Biochemist: The target is a DUF559 domain-containing protein from Sphingomonadales, and the binder is a nanobody. Residues are numbered sequentially along each chain.

Target sequence: MKRARYMRKNMTLPEVLLWQQIKGKKPKFRKQYPIGDYVVDFACTAARLLVEIDGKAHDMGDNPQRDIARQQLLEAKGWSVLRIPASEVLADPSAIAEGLLRKVSDQ

Starting nanobody: QVQLVESGGGLVQVGGSLRLSCVVSGSDGEILIMGWYRQAPGKRREMVADIFIGGFTDYAGSVKGRFTISRDNAKKTSYLQMNNVKPEDTGVYYCRLYADGSYWGQGTQVTVSS

Predicted structure:
Amino acid sequence: MKRARYMRKNMTLPEVLLWQQIKGKKPKFRKQYPIGDYVVDFACTAARLLVEIDGKAHDMGDNPQRDIARQQLLEAKGWSVLRIPASEVLADPSAIAEGLLRKVSDQ
Amino acid sequence: QVQLVESGGGLVQVGGSLRLSCVVSGSDGEILIMGWYRQAPGKRREMVADIFIGGFTDYAGSVKGRFTISRDNAKKTSYLQMNNVKPEDTGVYYCRLYADGSYWGQGTQVTVSS
């Protein structure tokens, strides 16, 4: 818990916009969720879904092999990992949130 | 009345390819997510691929790099291109739709033979 708070305290604009749409809704999402050595942007533990809002491609292009290995490790532990481009959230945060909430309600 | 019509299922050899299609009719609302799920005998239904309204995709780790989902918004159709299929890909494949509600197709059988 302490590592997660040190590493990530401020949300980006796309993260804030998505959070405002999903906070207080069911199923519940948590923001800045610690898991292992990582902090993910959002998690729905009931659906075992982790959500990352990715910036432009350069955020993911720095080490794409490490990102794949991280996702595979989390999937081996029973999590699903969804990566949402920040541009999609900025374009229509309510549509992204509605789709996300329906996806996790359905399991 | 929303209807989902799946096609393209059948028998395919290990290492082969198959393309599934799902045509949506009767939906007046914005289609937020089109997807594919599958269920093998004795297992629970699992997500295979989703494609969101803006075009971004999400895949199960077991199919990433082998399967490709796409959508044609004008035809209200999603496609699942299955390449390099494995015996573990055998199952009933269900079209999934998230729009004004949440809908399932009736399923199409995919059987991977050695």

Structures and binding effects alike are computed here, not measured, and may prove mistaken. Take A99Y first. Ala99 sits in the nanobody's CDR3, where its backbone hydrogen-bonds to the target's Arg102. What does a large aromatic side chain do there?

Structural biologist: The variant is expected to be a weaker binder, so the starting design remains the baseline. The model doesn't settle on a placement for Tyr99. A likely reason is bulk: the baseline uses this residue's backbone, and a big ring may not fit easily beside it.

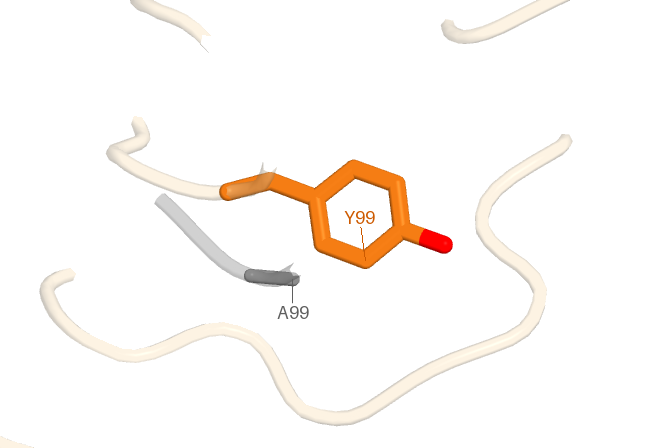
Close-up of A99Y, with the old side chain gray and the new one orange; target residues would be blue, but none is close enough to be drawn. These views use one predicted model apiece and draw its polar contacts as dashes; the description keeps to bonds found in a majority of the models.

Biochemist: Next is F56L. Phe56, in CDR2, lies against the target's Leu82, Ile84, Pro85 and Glu88. Leucine keeps the greasy character but drops the ring.

Structural biologist: F56L comes out behind in the prediction, and the baseline is unchanged. Leu56 has no reliable modelled position. Leucine is still hydrophobic, so the inference is that the broad aromatic surface matters here, not greasiness alone.

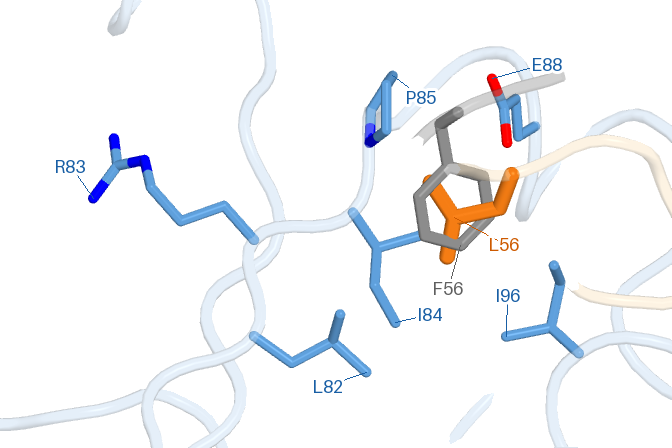
Close-up of F56L with the target's Leu82, Arg83, Ile84, Pro85, Glu88 and Ile96.

Biochemist: What about F56T at the same place, replacing the ring with a small, partly polar side chain?

Structural biologist: This swap is expected to hurt, and Phe56 stays in the baseline. Again the new residue's pose is uncertain. Threonine probably offers too little nonpolar surface to replace phenylalanine against Leu82, Ile84 and Pro85 of the target.

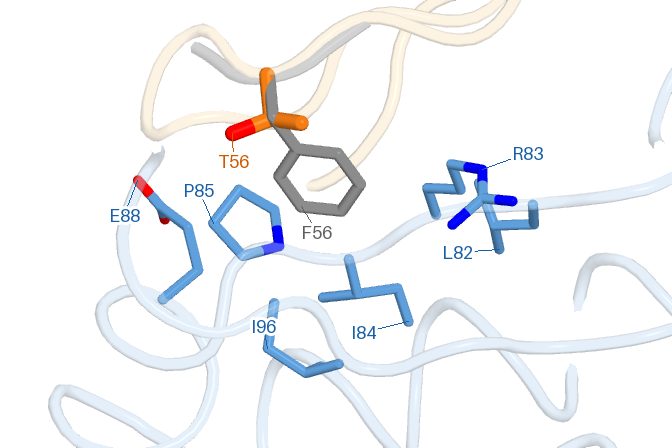
Close-up of F56T, laid onto the earlier design's pose, with the target's Leu82, Arg83, Ile84, Pro85, Glu88 and Ile96.

Biochemist: Now Y98L, in CDR3. Tyr98 rests on the target's Arg102 and Lys103, and leucine would remove both its ring and its hydroxyl.

Structural biologist: By the score, the variant is inferior, so the baseline keeps Tyr98. Leu98 can't be placed with confidence. Tyrosine is both aromatic and polar, which plausibly suits a patch of long, charged side chains better than a purely aliphatic residue does.

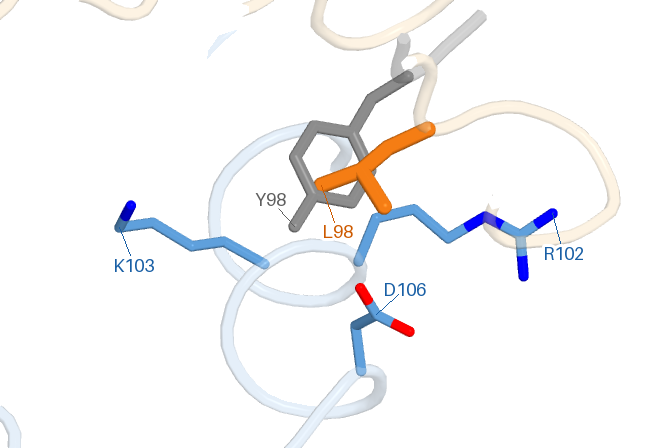
Close-up of Y98L with the target's Arg102, Lys103 and Asp106.

Biochemist: Back to CDR2 with F56P. The same Phe56 contacts are at stake, and proline is compact and rigid.

Structural biologist: Predicted affinity falls, and the baseline does not move. Pro56 has no dependable pose either. Leucine, threonine and proline all lack the aromatic ring, so its loss is the simplest explanation that covers all three.

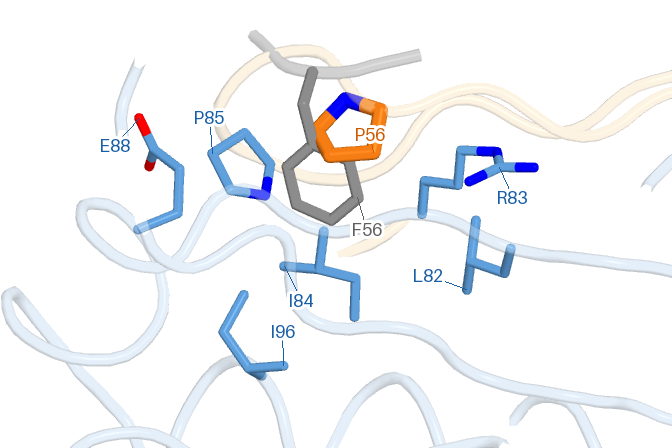
Close-up of F56P with the target's Leu82, Arg83, Ile84, Pro85, Glu88 and Ile96.

Biochemist: Consider D58N. Asp58, also in CDR2, packs against the target's Leu82. Asparagine is nearly the same size but carries no charge.

Structural biologist: The swap is expected to help, by a large margin, and D58N becomes the baseline. Asn58 still touches Leu82, so that contact doesn't explain the gain. Elsewhere, the nanobody's Tyr59 backbone now hydrogen-bonds to the target's Gln71, and its Gly61 backbone to Gln72 and Glu75. Those new bonds may account for the improvement, though why losing a charge would bring them is unclear.

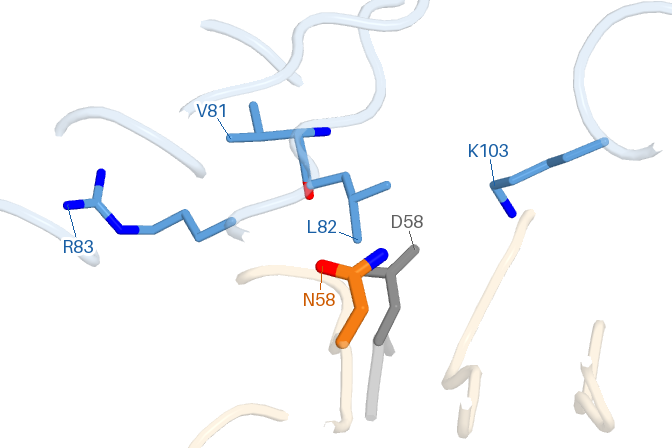
Close-up of D58N with the target's Val81, Leu82, Arg83 and Lys103.

Biochemist: With Asn58 in place, try R96Y. Arg96, in CDR3, forms a salt bridge with the target's Asp106.

Structural biologist: R96Y is expected to be a far weaker binder, and the baseline retains Arg96. The model gives Tyr96 no trustworthy position. Tyrosine has no positive charge to pair with Asp106, so losing the salt bridge is the likely cause.

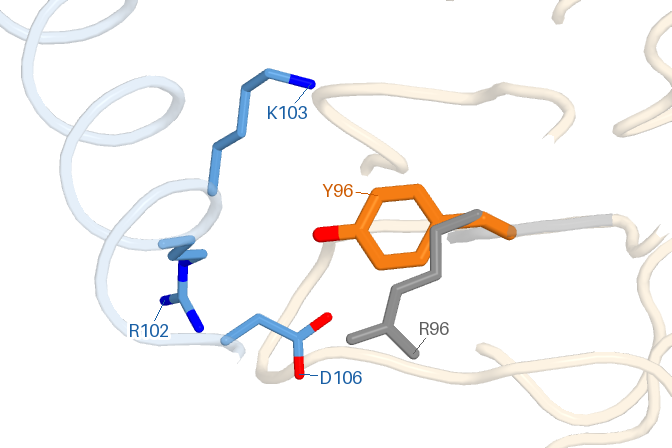
Close-up of R96Y, laid onto the earlier design's pose, with the target's Arg102, Lys103 and Asp106.

Biochemist: F52W swaps one aromatic for a larger one. Phe52, in CDR2, packs on the target's Leu82.

Structural biologist: Here the variant is superior by the score, and F52W joins D58N in the baseline. Trp52 keeps Leu82 and also reaches the target's Ile96, Gly99 and Leu100. The nanobody's Asn58 gains a hydrogen bond to the backbone of Arg83, while its Leu32 lets go of Gly99. The larger nonpolar surface probably outweighs that loss.

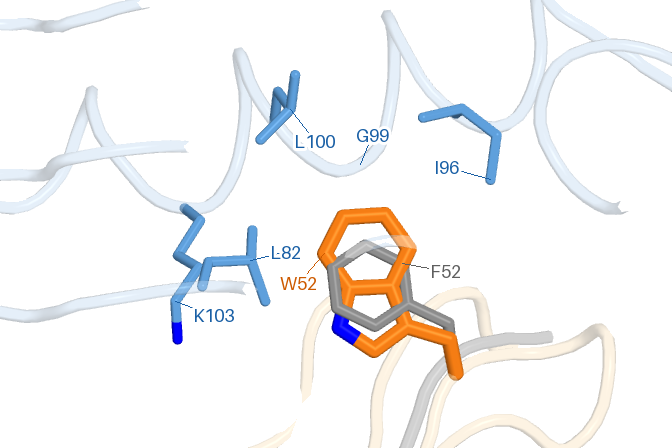
Close-up of F52W with the target's Leu82, Ile96, Gly99, Leu100 and Lys103.

Biochemist: Return to position 98 with Y98R. Tyr98 still lies on the target's Arg102 and Lys103. How does a positive charge fare?

Structural biologist: Predicted affinity falls sharply, so Tyr98 stays in the baseline. Arg98 packs on Lys103 but sets like charges side by side, and the neighbouring Asp100 of the nanobody loses its backbone hydrogen bond to Arg102. Charge repulsion is the probable reason.

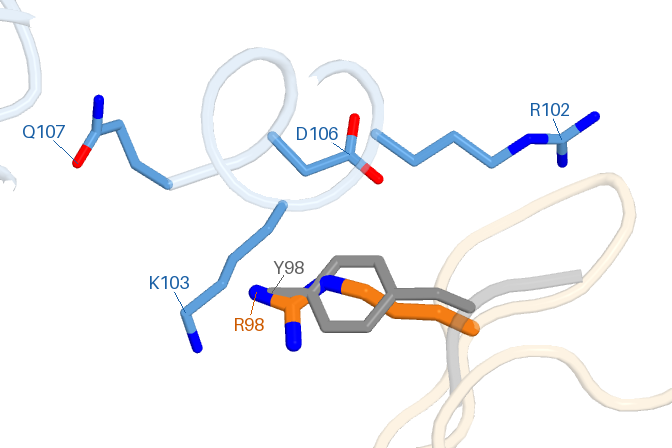
Close-up of Y98R with the target's Arg102, Lys103, Asp106 and Gln107.

Biochemist: G101H puts a ring where the nanobody has no side chain. Gly101, in CDR3, only grazes the target's Arg102.

Structural biologist: The prediction calls this one roughly even, and the baseline is kept. His101 finds no lasting contact with the target, and the nanobody's Arg96 no longer packs on Asp106. A residue at the margin of the interface may simply have little influence.

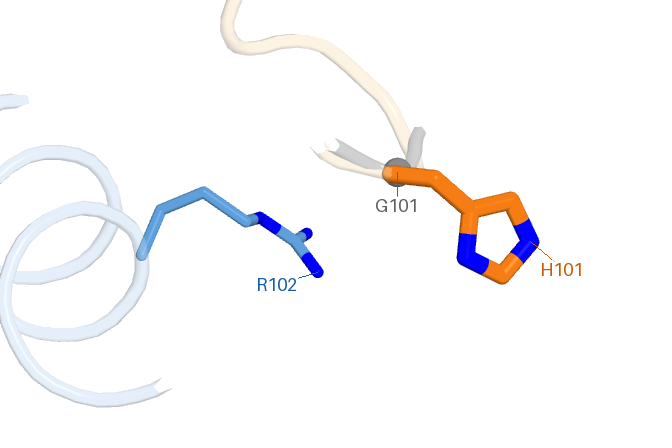
Close-up of G101H with the target's Arg102.

Biochemist: What if N58D restores the original acid, now beside Trp52? Asn58 packs on the target's Leu82 and hydrogen-bonds to the backbone of Arg83.

Structural biologist: N58D comes out behind in the prediction, and Asn58 stays. Asp58 holds on to Leu82 but loses the bond to Arg83's backbone. That missing hydrogen bond is the likely cost, and the neutral amide is again preferred over the acid.

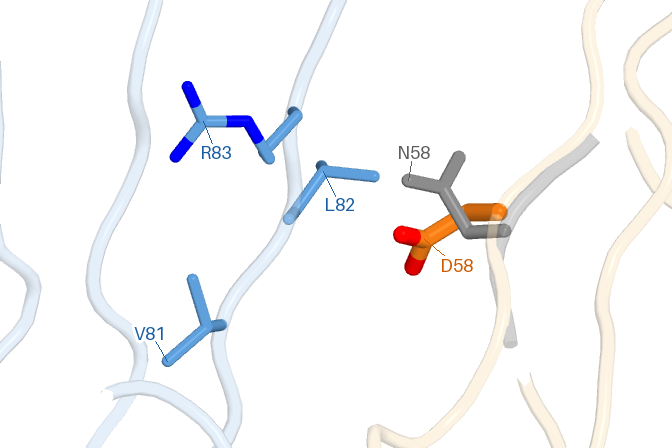
Close-up of N58D with the target's Val81, Leu82 and Arg83.

Biochemist: Y98Q keeps some polarity at position 98 without the ring or a charge. Tyr98's partners are still the target's Arg102 and Lys103.

Structural biologist: The swap is expected to hurt, so the baseline stands. Yet Gln98 touches both residues and adds a hydrogen bond to Arg102's backbone. The nanobody's Tyr37 and Arg96 also gain hydrogen bonds to Lys103, Arg96 to its backbone, though Arg96 stops packing on Asp106. These contacts don't explain the result; the lost aromatic ring may.

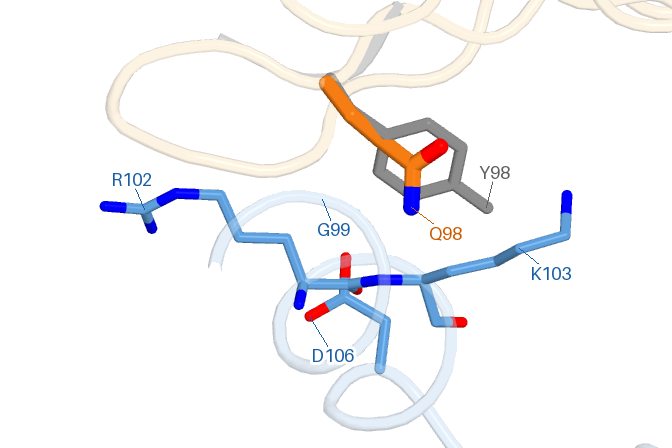
Close-up of Y98Q with the target's Gly99, Arg102, Lys103 and Asp106.

Biochemist: A99G trims position 99 instead of enlarging it. Ala99 contributes its backbone hydrogen bond to the target's Arg102.

Structural biologist: Little changes in predicted affinity, and the baseline keeps alanine. Gly99 makes the same backbone bond, which fits the near-tie. The nanobody's Arg96 again loses its packing on Asp106, as in G101H, so that loss need not be costly.

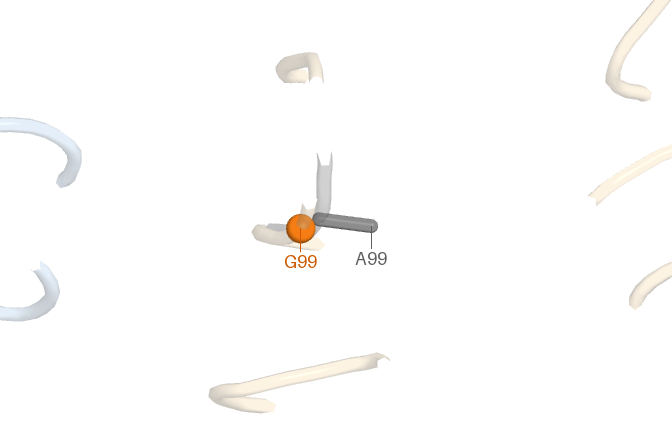
Close-up of A99G, with no target residue close enough to be drawn.

Biochemist: N58R offers a long, positively charged side chain in place of Asn58, which touches the target's Leu82 and bonds to Arg83's backbone.

Structural biologist: By the score, N58R is far inferior, and Asn58 remains. Arg58 has no pose the model can vouch for. Its size and its positive charge, near the target's Arg83 and Lys103, are both plausible problems.

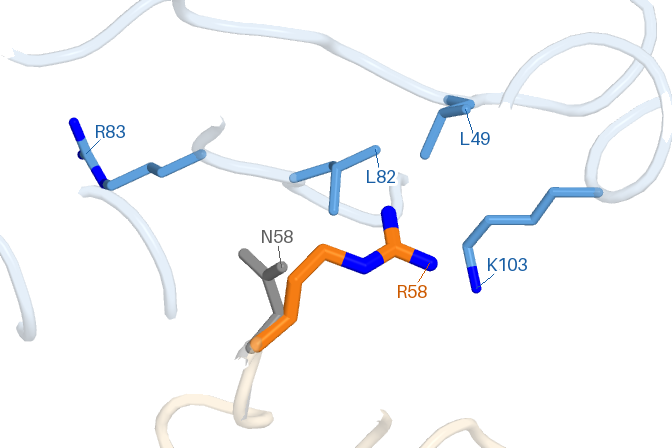
Close-up of N58R, laid onto the earlier design's pose, with the target's Leu49, Leu82, Arg83 and Lys103.

Biochemist: Then S102R, at the end of CDR3. In the baseline, Ser102 makes only slight contact with the target's Arg102 and Asp106.

Structural biologist: The variant is expected to be a weaker binder, so serine stays. Arg102 of the nanobody merely brushes the target's Gln107, and the nanobody's Arg96 gives up its packing on Asp106. Perhaps the long, charged side chain is poorly accommodated, but the contacts give no clear cause.

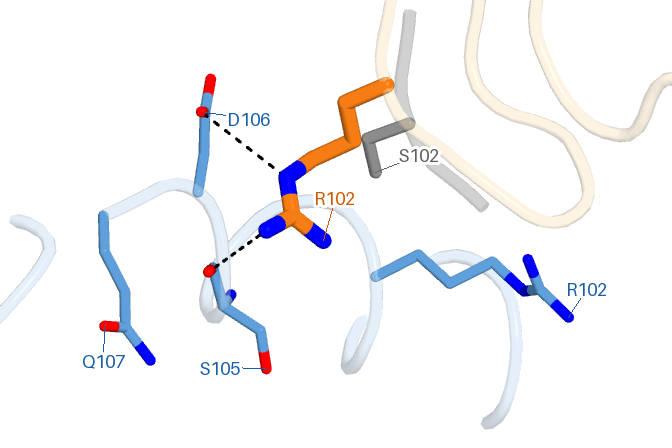
Close-up of S102R with the target's Arg102, Ser105, Asp106 and Gln107.

Biochemist: E30R reverses a charge in CDR1. Glu30 began near the target's Asp92, a like charge, and has no steady partner in the current baseline.

Structural biologist: E30R comes out ahead in the prediction and is carried forward. Arg30 forms a salt bridge with the target's Glu98, and the nanobody's Trp52 now also packs on Lys103. Arg96 loses its packing on Asp106. Pairing opposite charges on this acidic edge is the likely benefit.

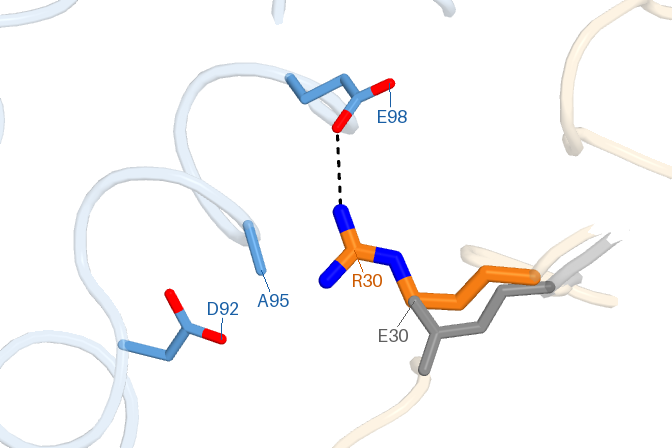
Close-up of E30R with the target's Asp92, Ala95 and Glu98.

Biochemist: D50F exchanges a charge for a ring in CDR2. Asp50 forms a salt bridge with the target's Lys103.

Structural biologist: Predicted affinity drops steeply, and Asp50 is retained. Phe50 packs on Lys103 but can't pair with its charge. The nanobody's Leu32 gains Gly99 and its Tyr37 a hydrogen bond to Lys103, yet Ile33 loses Lys103, and Trp52 loses both Leu82 and Lys103. The missing salt bridge probably matters most, though the wider rearrangement could contribute.

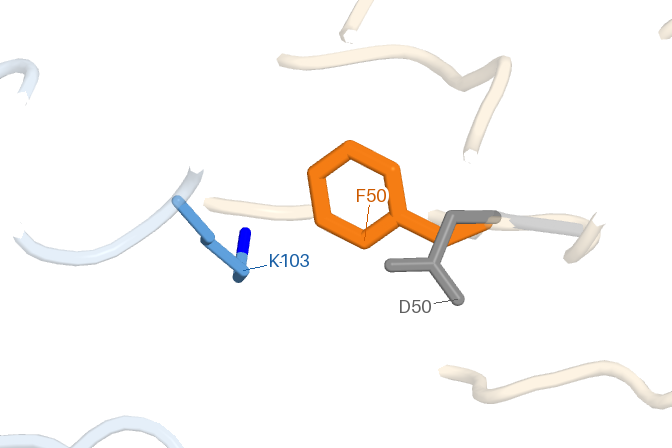
Close-up of D50F with the target's Lys103.

Biochemist: Which design stands at the end?

Structural biologist: The best is E30R+F52W+D58N, predicted to bind far better than the starting nanobody.

Final nanobody: QVQLVESGGGLVQVGGSLRLSCVVSGSDGRILIMGWYRQAPGKRREMVADIWIGGFTNYAGSVKGRFTISRDNAKKTSYLQMNNVKPEDTGVYYCRLYADGSYWGQGTQVTVSS

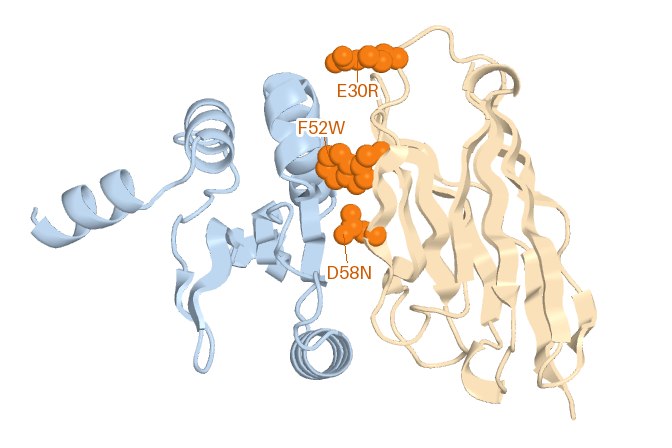
The whole final complex, with the target pale blue, the nanobody pale orange, and the side chains that differ from the start shown as orange spheres.

Biochemist: So what does this target want from a binder?

Structural biologist: The predictions favor broad aromatics in CDR2: tryptophan at 52, across Leu82, Ile96, Gly99, Leu100 and Lys103 of the target, and phenylalanine at 56, where leucine, threonine and proline all fare worse. Between them, position 58 favors a neutral, modest asparagine over aspartate or arginine.

Charges should face their opposites: arginine at 30 toward Glu98, aspartate at 50 toward Lys103, and arginine at 96 toward Asp106. Each rests on a single swap, so other side chains there remain untested.

In CDR3, tyrosine at 98 is preferred over leucine, glutamine and especially arginine, which meets Lys103's like charge. Position 99 should stay small, since its backbone does the work: glycine is tolerated, tyrosine is not. Position 101 seems indifferent to histidine, while arginine at 102 is best avoided, for reasons the contacts leave open.